A nanobody against a DUF433 domain-containing protein

An exposed tyrosine stands out from one helix of our target, a DUF433 domain-containing protein from candidate division MSBL1. Its ring offers a surface to cover, and its hydroxyl a hydrogen-bonding partner.

Target: MSETVKEAKIVKDEKMGGAARLEGTRVRVMDIVKKYEILGYSAEEISQAFGVSVKDVFDALSYYQDHREEVRSEIREQRDFVEKYRSSAET

Starting nanobody: QVQLQESGGGLVQAGGSLRLSCAASGNTRDLDAMGWYRQAPGKEREFVAGIVGFDAVYADSVKGRFTISRDNAKNTVYLQMNSLKPEDTAVYYCAAARKYEDPFYWGQGTQVTVSS

The two are predicted to dock like this:
């Protein structure tokens, strides 16, 4: 029954808008990918920044390789949401 | 469905520090953004700082002096305000939002007064 430890570390549920995340945390795959691919952080730096293991970082990056469009879309959506939040003073 | 309770406001001399807290209660699932706005008398409400996911965003006027942080276990956001200036005097409002919903949720406000 080795399958029980595989995808259990990456979960998609109602939390975080359904975004893929590390189980038991609020750290999403997109958060890790943003630091790794866009900001150029090492897996160790990401591990320290988010308080997750280096293995968790690689698990998230592995998930990303199979779900690139999903994760990239999430990154773009968050950029748009940040701008909406910053600009909503009148509401 | 969401209630925001600010605390930590008060009177401080210029150059001093204050730490604001905002606790969210009720249906706090998927509050993707939490942060702070402020309104001085006779002025429009303005954005101060916010956290969206793991991204902290600041107004230019407070960068380097204010630090926002979030404790997800307590559904609480904090604003550490250092090197305070008289122009920081305002009512500070906690604001929270879900990614795909309107309207935003607002706290009642807490007064911050910085004296010369």
């Amino acid at each position: 029954m080795s399958e029980t430890v595989k995808e259990a570390k990456i979960v998609k549920d109602e939390k975080m808008g359904g975004a893929a995340r590390l189980e038991g945390t609020r750290v999403r795959v997109m958060d890790i990918v943003k630091k790794y691919e866009i900001l150029g952080y090492s897996a160790e730096e990401i591990s320290q920044a988010f308080g997750v293991s280096v293995k968790d970082v690689f698990d998230a990056l592995s998930y990303y390789q199979d779900h690139r469009e999903e994760v990239r879309s999430e990154i773009r959506e968050q950029r748009d949401f940040v701008e909406k939040y910053r600009s909503s003073a009148e509401t | 469905q969401v209630q925001l309770q600010e605390s930590g406001g008060g009177l401080v001399q210029a150059g001093g520090s204050l730490r604001l807290s905002c606790a969210a209660s009720g249906n706090t699932r998927d509050l993707d953004a939490m942060g702070w706005y402020r309104q001085a008398p006779g002025k429009e409400r303005e954005f101060v700082a916010g956290i969206v996911g793991f991204d902290a965003v600041y107004a230019d006027s407070v960068k380097g002096r204010f630090t926002i942080s979030r404790d997800n276990a307590k559904n609480t956001v904090y604003l550490q305000m250092n090197s305070l200036k008289p122009e920081d005097t305002a009512v500070y409002y906690c604001a929270a939002a879900r990614k795909y919903e309107d309207p935003f949720y607002w706290g009642q406000g807490t007064q911050v007064t910085v004296s010369s």

Numbering runs sequentially along each chain, without an antibody scheme. Nothing here is measured: all structures and effects on binding are computed.

The tyrosine is the target's Y85, and it shares its helix with Q78 and F81. Initially the binder's CDR1, CDR3 and framework gather around this helix, while F54 in CDR2 lies against the target's R26, V27, D31 and F50. Each candidate is built on the current lead and compared with it.

Candidate 1, A97W in CDR3, is predicted to destabilize the complex. The alanine rests against the target's F81, and the tryptophan variant cannot be placed reliably. There is probably too little room for an indole.

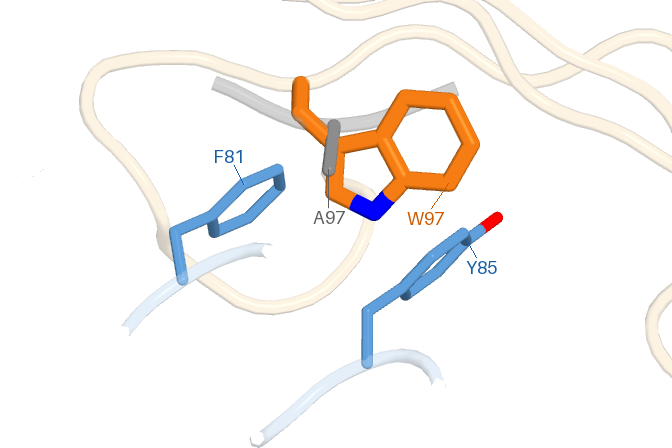
A97W near the target's F81 and Y85, with the old side chain gray, the new one orange and target residues blue. Only one of the repeated predictions is pictured each time, with dashes for its possible hydrogen bonds; only those that persist from model to model count as bonds in the text.

Candidate 2, R98D in CDR3, is computed to be roughly affinity-neutral. Either side chain only grazes the target's F81, which may be why reversing the charge matters little. The starting design remains the lead.

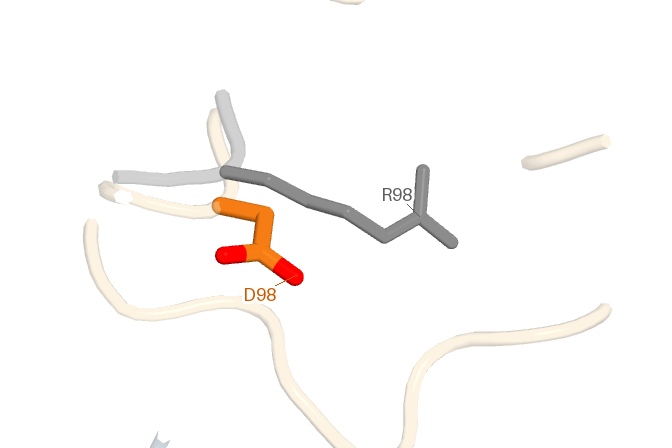
The R98D swap.

Candidate 3 installs R98P and is expected to be an inferior binder. The glancing contact with the target's F81 gives way to an uncertain placement. Since aspartate is tolerated, proline's backbone constraint is the likely problem.

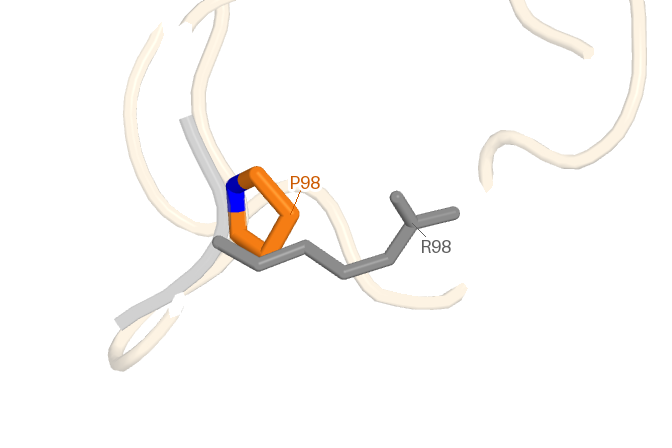
The R98P swap.

Candidate 4 is L31V in CDR1, and its predicted affinity is improved. Leucine has no lasting contact, and valine just brushes the target's R26. However, the binder's D32 and K99 gain hydrogen bonds to the target's Q78 as D55 loses its own, so the smaller side chain may reseat the loops. This becomes the current lead.

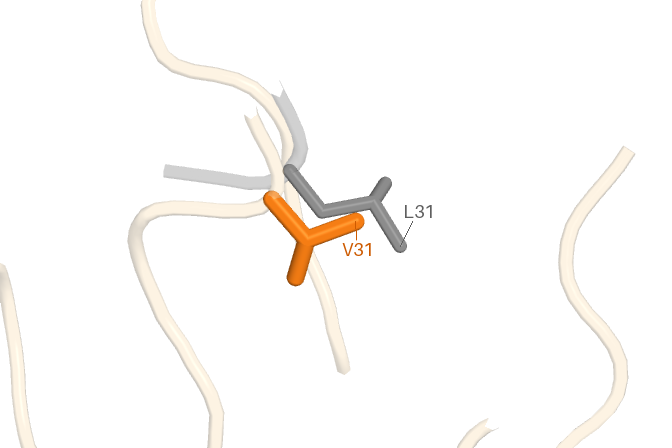
The L31V swap.

Candidate 5 combines D32Y and A33N in CDR1 with V57D in CDR2, sharply reducing predicted affinity. Y32 trades aspartate's contacts with the target's R28, Q78 and F81 for one with M16, and N33 keeps F81 but loses Y85. D57 gains a salt bridge to the target's R86, apparently too little compensation. We cannot divide the blame.

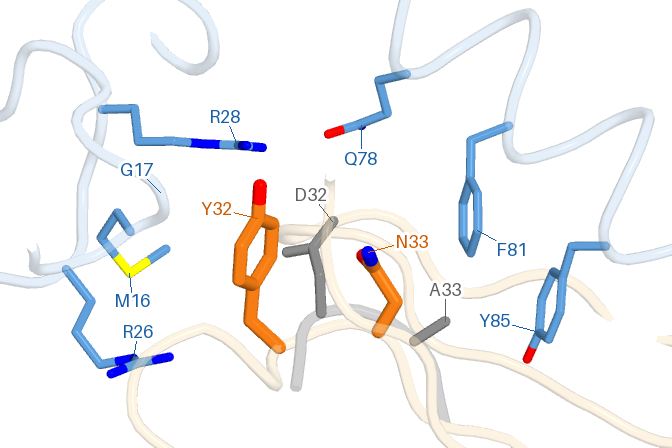
D32Y and A33N among the target's M16, R28, Q78, F81 and Y85.

Candidate 6 is R29G in CDR1, and predicted binding is much weaker. Neither residue holds the target steadily, so direct contacts offer no explanation. Elsewhere, the binder's V52 and A97 lose touch with the target's Y85.

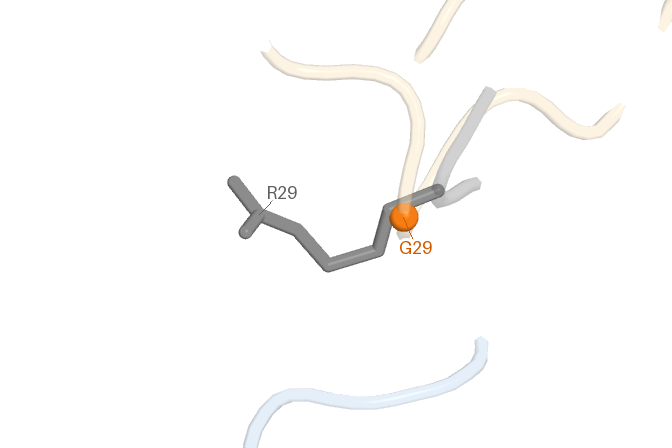
The R29G swap.

Candidate 7, D30S in CDR1, strongly destabilizes the modelled complex. Aspartate hydrogen-bonds to the backbone of the target's M16, whereas serine finds no regular partner. The shorter, neutral side chain may leave CDR1 poorly anchored.

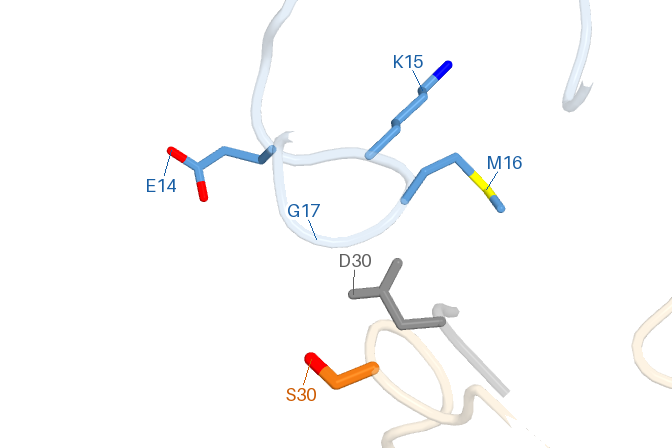
D30S beside the target's E14, K15, M16 and G17.

Candidate 8 carries D32T, V57A and, in CDR3, A96F, and is computed to be strongly affinity-reducing. No dependable binding arrangement emerges. Losing D32's salt bridge to the target's R28, trimming the contact with R86 or adding bulk near Y85 could each contribute.

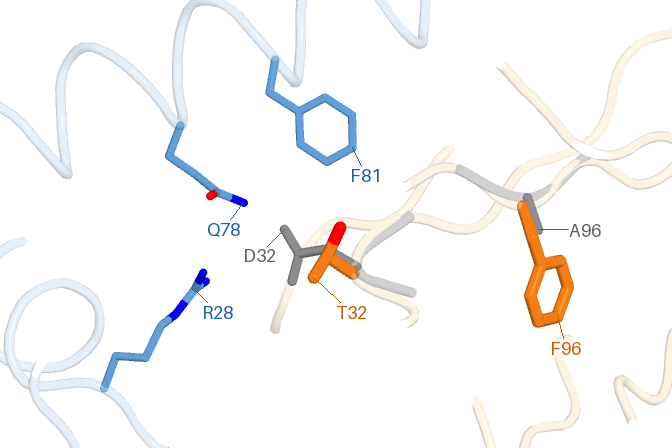
D32T and A96F, overlaid on the earlier pose, with the target's R28, Q78 and F81.

Candidate 9 installs Y58N in CDR2 and is expected to be a far inferior binder. The tyrosine only skims the target's R86, yet the variant has no credible placement. Perhaps the ring supports the nanobody's own structure.

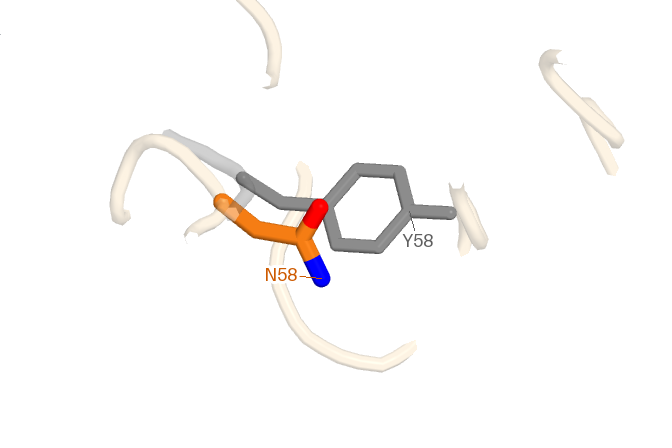
The Y58N swap.

Candidate 10 pairs R29G with F54W in CDR2, and predicted affinity is improved. G29 makes no firm contact. W54 keeps phenylalanine's contacts with the target's R26, V27, D31 and F50 and adds a hydrogen bond to the R26 backbone, which an indole NH can donate and a phenyl ring cannot. Because R29G alone fares badly on the same lead, the gain points to tryptophan. Both swaps go forward.

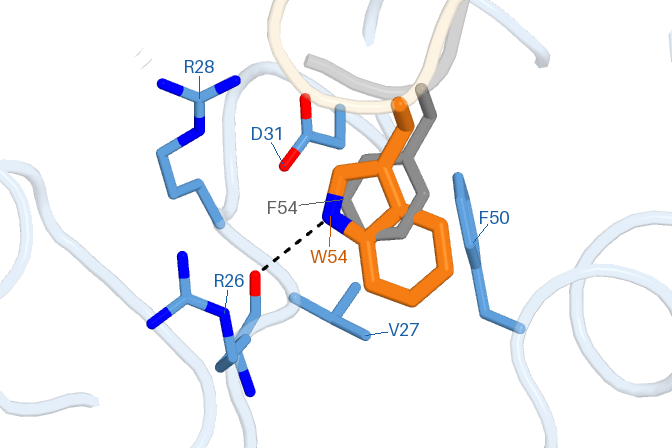
F54W against the target's R26, V27, D31 and F50.

Candidate 11, with Y58E, A97I and K99Y, greatly reduces computed affinity. E58 stays peripheral, but in CDR3, I97 loses the target's F81 and Y85, while Y99 leaves Q78 and F81 for M16 and G17. The binder shifts, plausibly because its hold on the helix loosens.

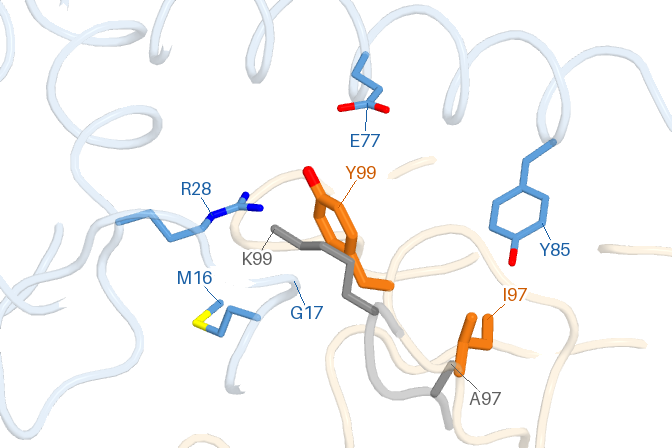
K99Y and A97I with the target's M16, G17, E77 and Y85, the old binder overlaid on the new pose.

Candidate 12 brings A33P, K99R and, in CDR3, F104Q, and predicted binding is stronger. The binder repositions: P33 retains the target's F81, R99 forms a salt bridge with E77, and Q104 gives up phenylalanine's contacts with K84, Y85 and S88. The binder's G29 now bonds backbone to backbone with the target's M16. New polar contacts may outweigh the lost packing, but no swap is isolated. All three enter the lead.

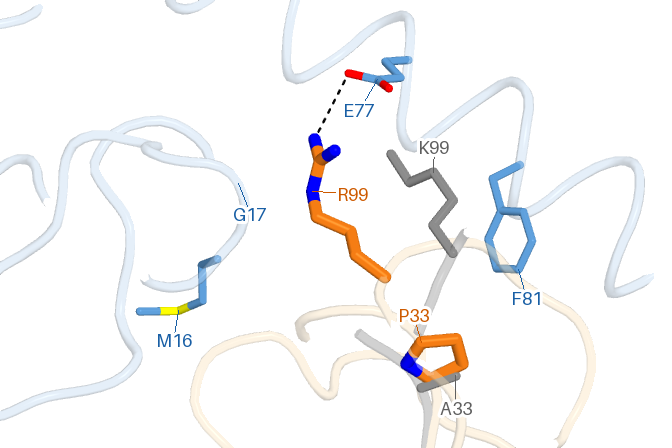
K99R and A33P with the target's M16, G17, E77 and F81, the old binder overlaid on the new pose.

Candidate 13, G50S in CDR2, is predicted to destabilize the complex. Glycine hardly reaches the target's Y85, while serine touches it and hydrogen-bonds to it. The contacts do not explain the loss, and an added bond clearly guarantees nothing.

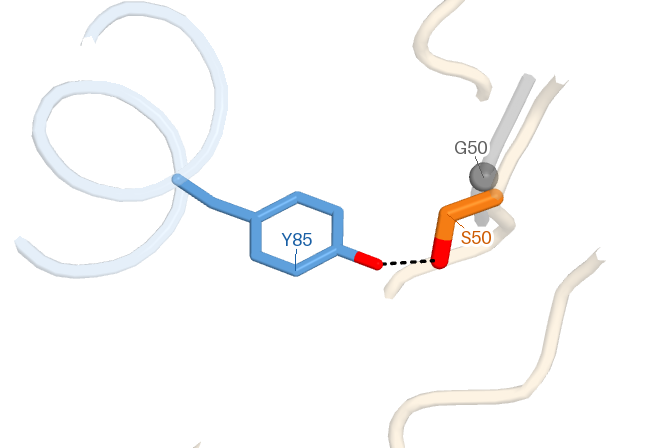
G50S beside the target's Y85.

Candidate 14, V31L with V57N, is affinity-reducing in the model. L31 lacks valine's backbone hydrogen bond to the target's R26, and polar N57 keeps R86 but loses Y85. The binder shifts, and its G29 and D30 release the target's M16 and G17. This agrees with the earlier preference for V31, although either swap could be responsible.

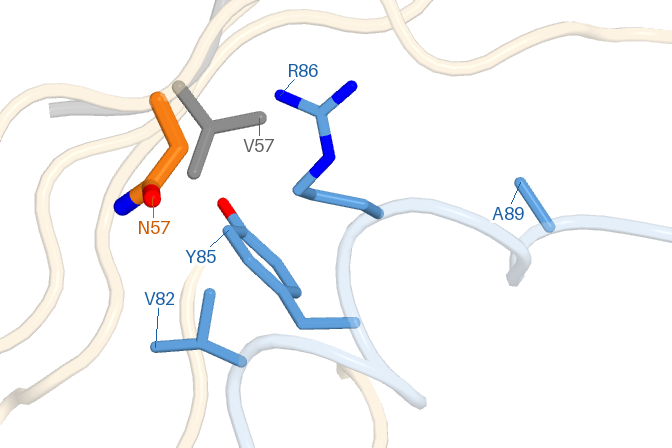
V57N near the target's V82, Y85, R86 and A89.

Candidate 15 installs W54Y and R99S and is expected to bind far less well. Y54 still meets the target's D31 and F50, but loses V27 and the hydrogen bonds to R26 and D31. S99 seems too short and lacks the charge to replace arginine's salt bridge to the target's E77. Both losses may count.

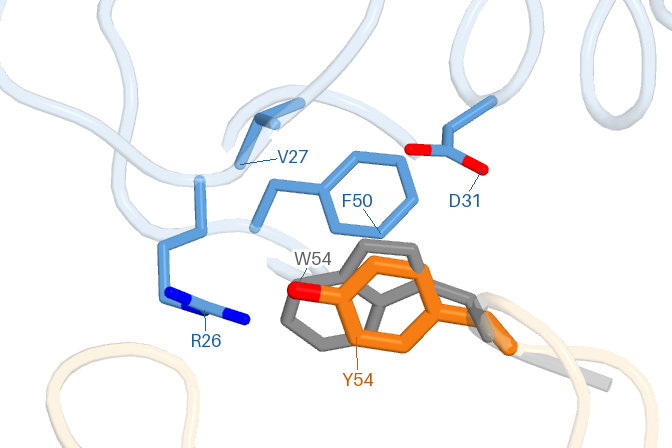
W54Y with the target's R26, V27, D31 and F50.

Candidate 16 combines D30Q, V57P and, in CDR3, Y100F, and predicted affinity is severely compromised. Q30 loses the hydrogen bond to the target's G17, and P57 exchanges Y85 and R86 for V82. F100 preserves the ring contacts but has no hydroxyl for the target's Q78. The binder's framework residue N72 also loses its hydrogen bonds, so the cost may be widely spread.

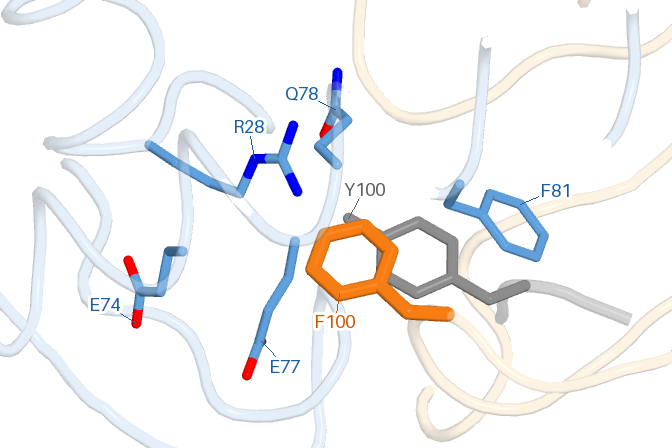
Y100F near the target's E77, Q78 and F81.

Candidate 17, G29A, reduces modelled affinity. Alanine keeps the backbone bond to the target's M16 and adds contact with K15, so contacts do not account for the decline. In this lead, the loop may need glycine's conformational freedom.

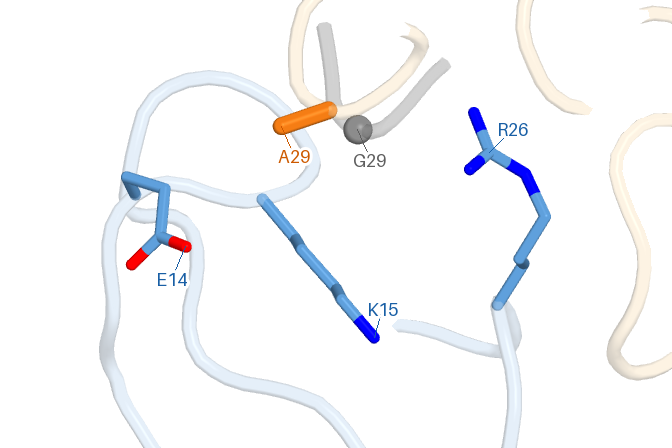
G29A near the target's E14, K15 and R26.

Candidate 18 is P103E in CDR3, and predicted binding is stronger. Neither residue engages the target consistently, so the effect is probably indirect, perhaps through relaxing the loop. The binder's G29 gains a backbone hydrogen bond to the target's R26 and D55 reaches V82, while D30 lets go of G17. This becomes the current lead.

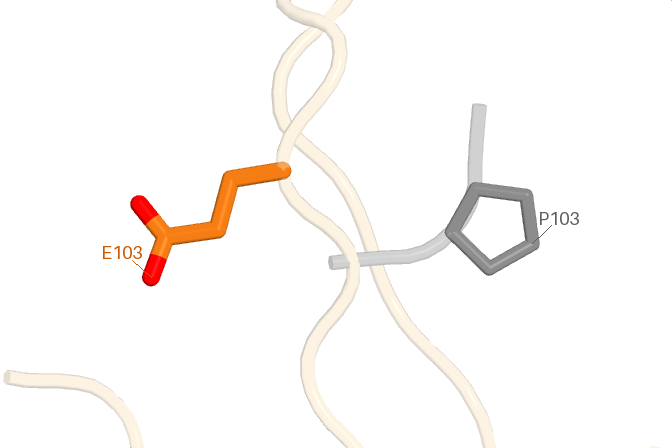
P103E, with the old binder overlaid on the new pose.

Candidate 19, with G29R, D30T and R99Y, is predicted to destabilize the complex greatly. The model cannot settle on a placement. The swaps alter the glycine bonded to the target's M16 and R26, its neighbor near E14, and the arginine contacting Q78 and F81, so no single cause stands out.

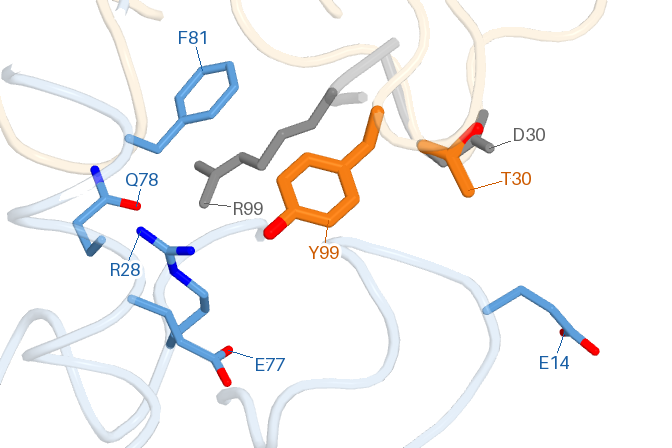
R99Y and D30T, overlaid on the earlier pose, with the target's E14, R28, E77, Q78 and F81.

The best design is candidate 18, carrying R29G, L31V, A33P, F54W, K99R, P103E and F104Q. It has a confidently modelled interface and is predicted to bind far better than the start.

Final nanobody: QVQLQESGGGLVQAGGSLRLSCAASGNTGDVDPMGWYRQAPGKEREFVAGIVGWDAVYADSVKGRFTISRDNAKNTVYLQMNSLKPEDTAVYYCAAARRYEDEQYWGQGTQVTVSS

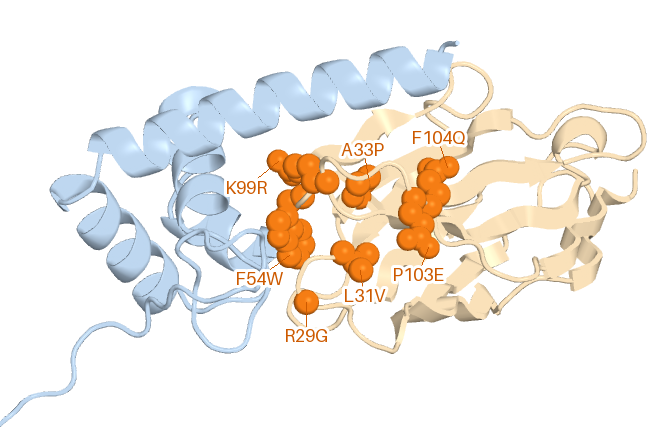
The final complex, with the target pale blue, the binder pale orange and changed side chains as orange spheres.

The predictions favor covering the target's F81 and Y85 with nonpolar side chains, supplied by the binder's P33, F47, V52, V57 and Y100. They favor tryptophan at binder position 54, where it both covers the target's V27 and F50 and hydrogen-bonds to R26. The binder's G29 and V31 hold the target's M16 and R26 through backbone bonds, and the framework's N72 and N75 also engage R26. The binder's D55 complements the target's K34, while position 99 appears to suit a long, basic hydrogen-bond donor that reaches E77 or Q78.

The predictions discourage bulk at binder position 97, proline at 98, serine at 30 or 50, and asparagine at 58. Replacing D32 or V57 also looks risky, though that evidence comes only from combined swaps. Context matters too: glycine at 29 is disfavored alone in an early lead, yet preferred to alanine in a later one.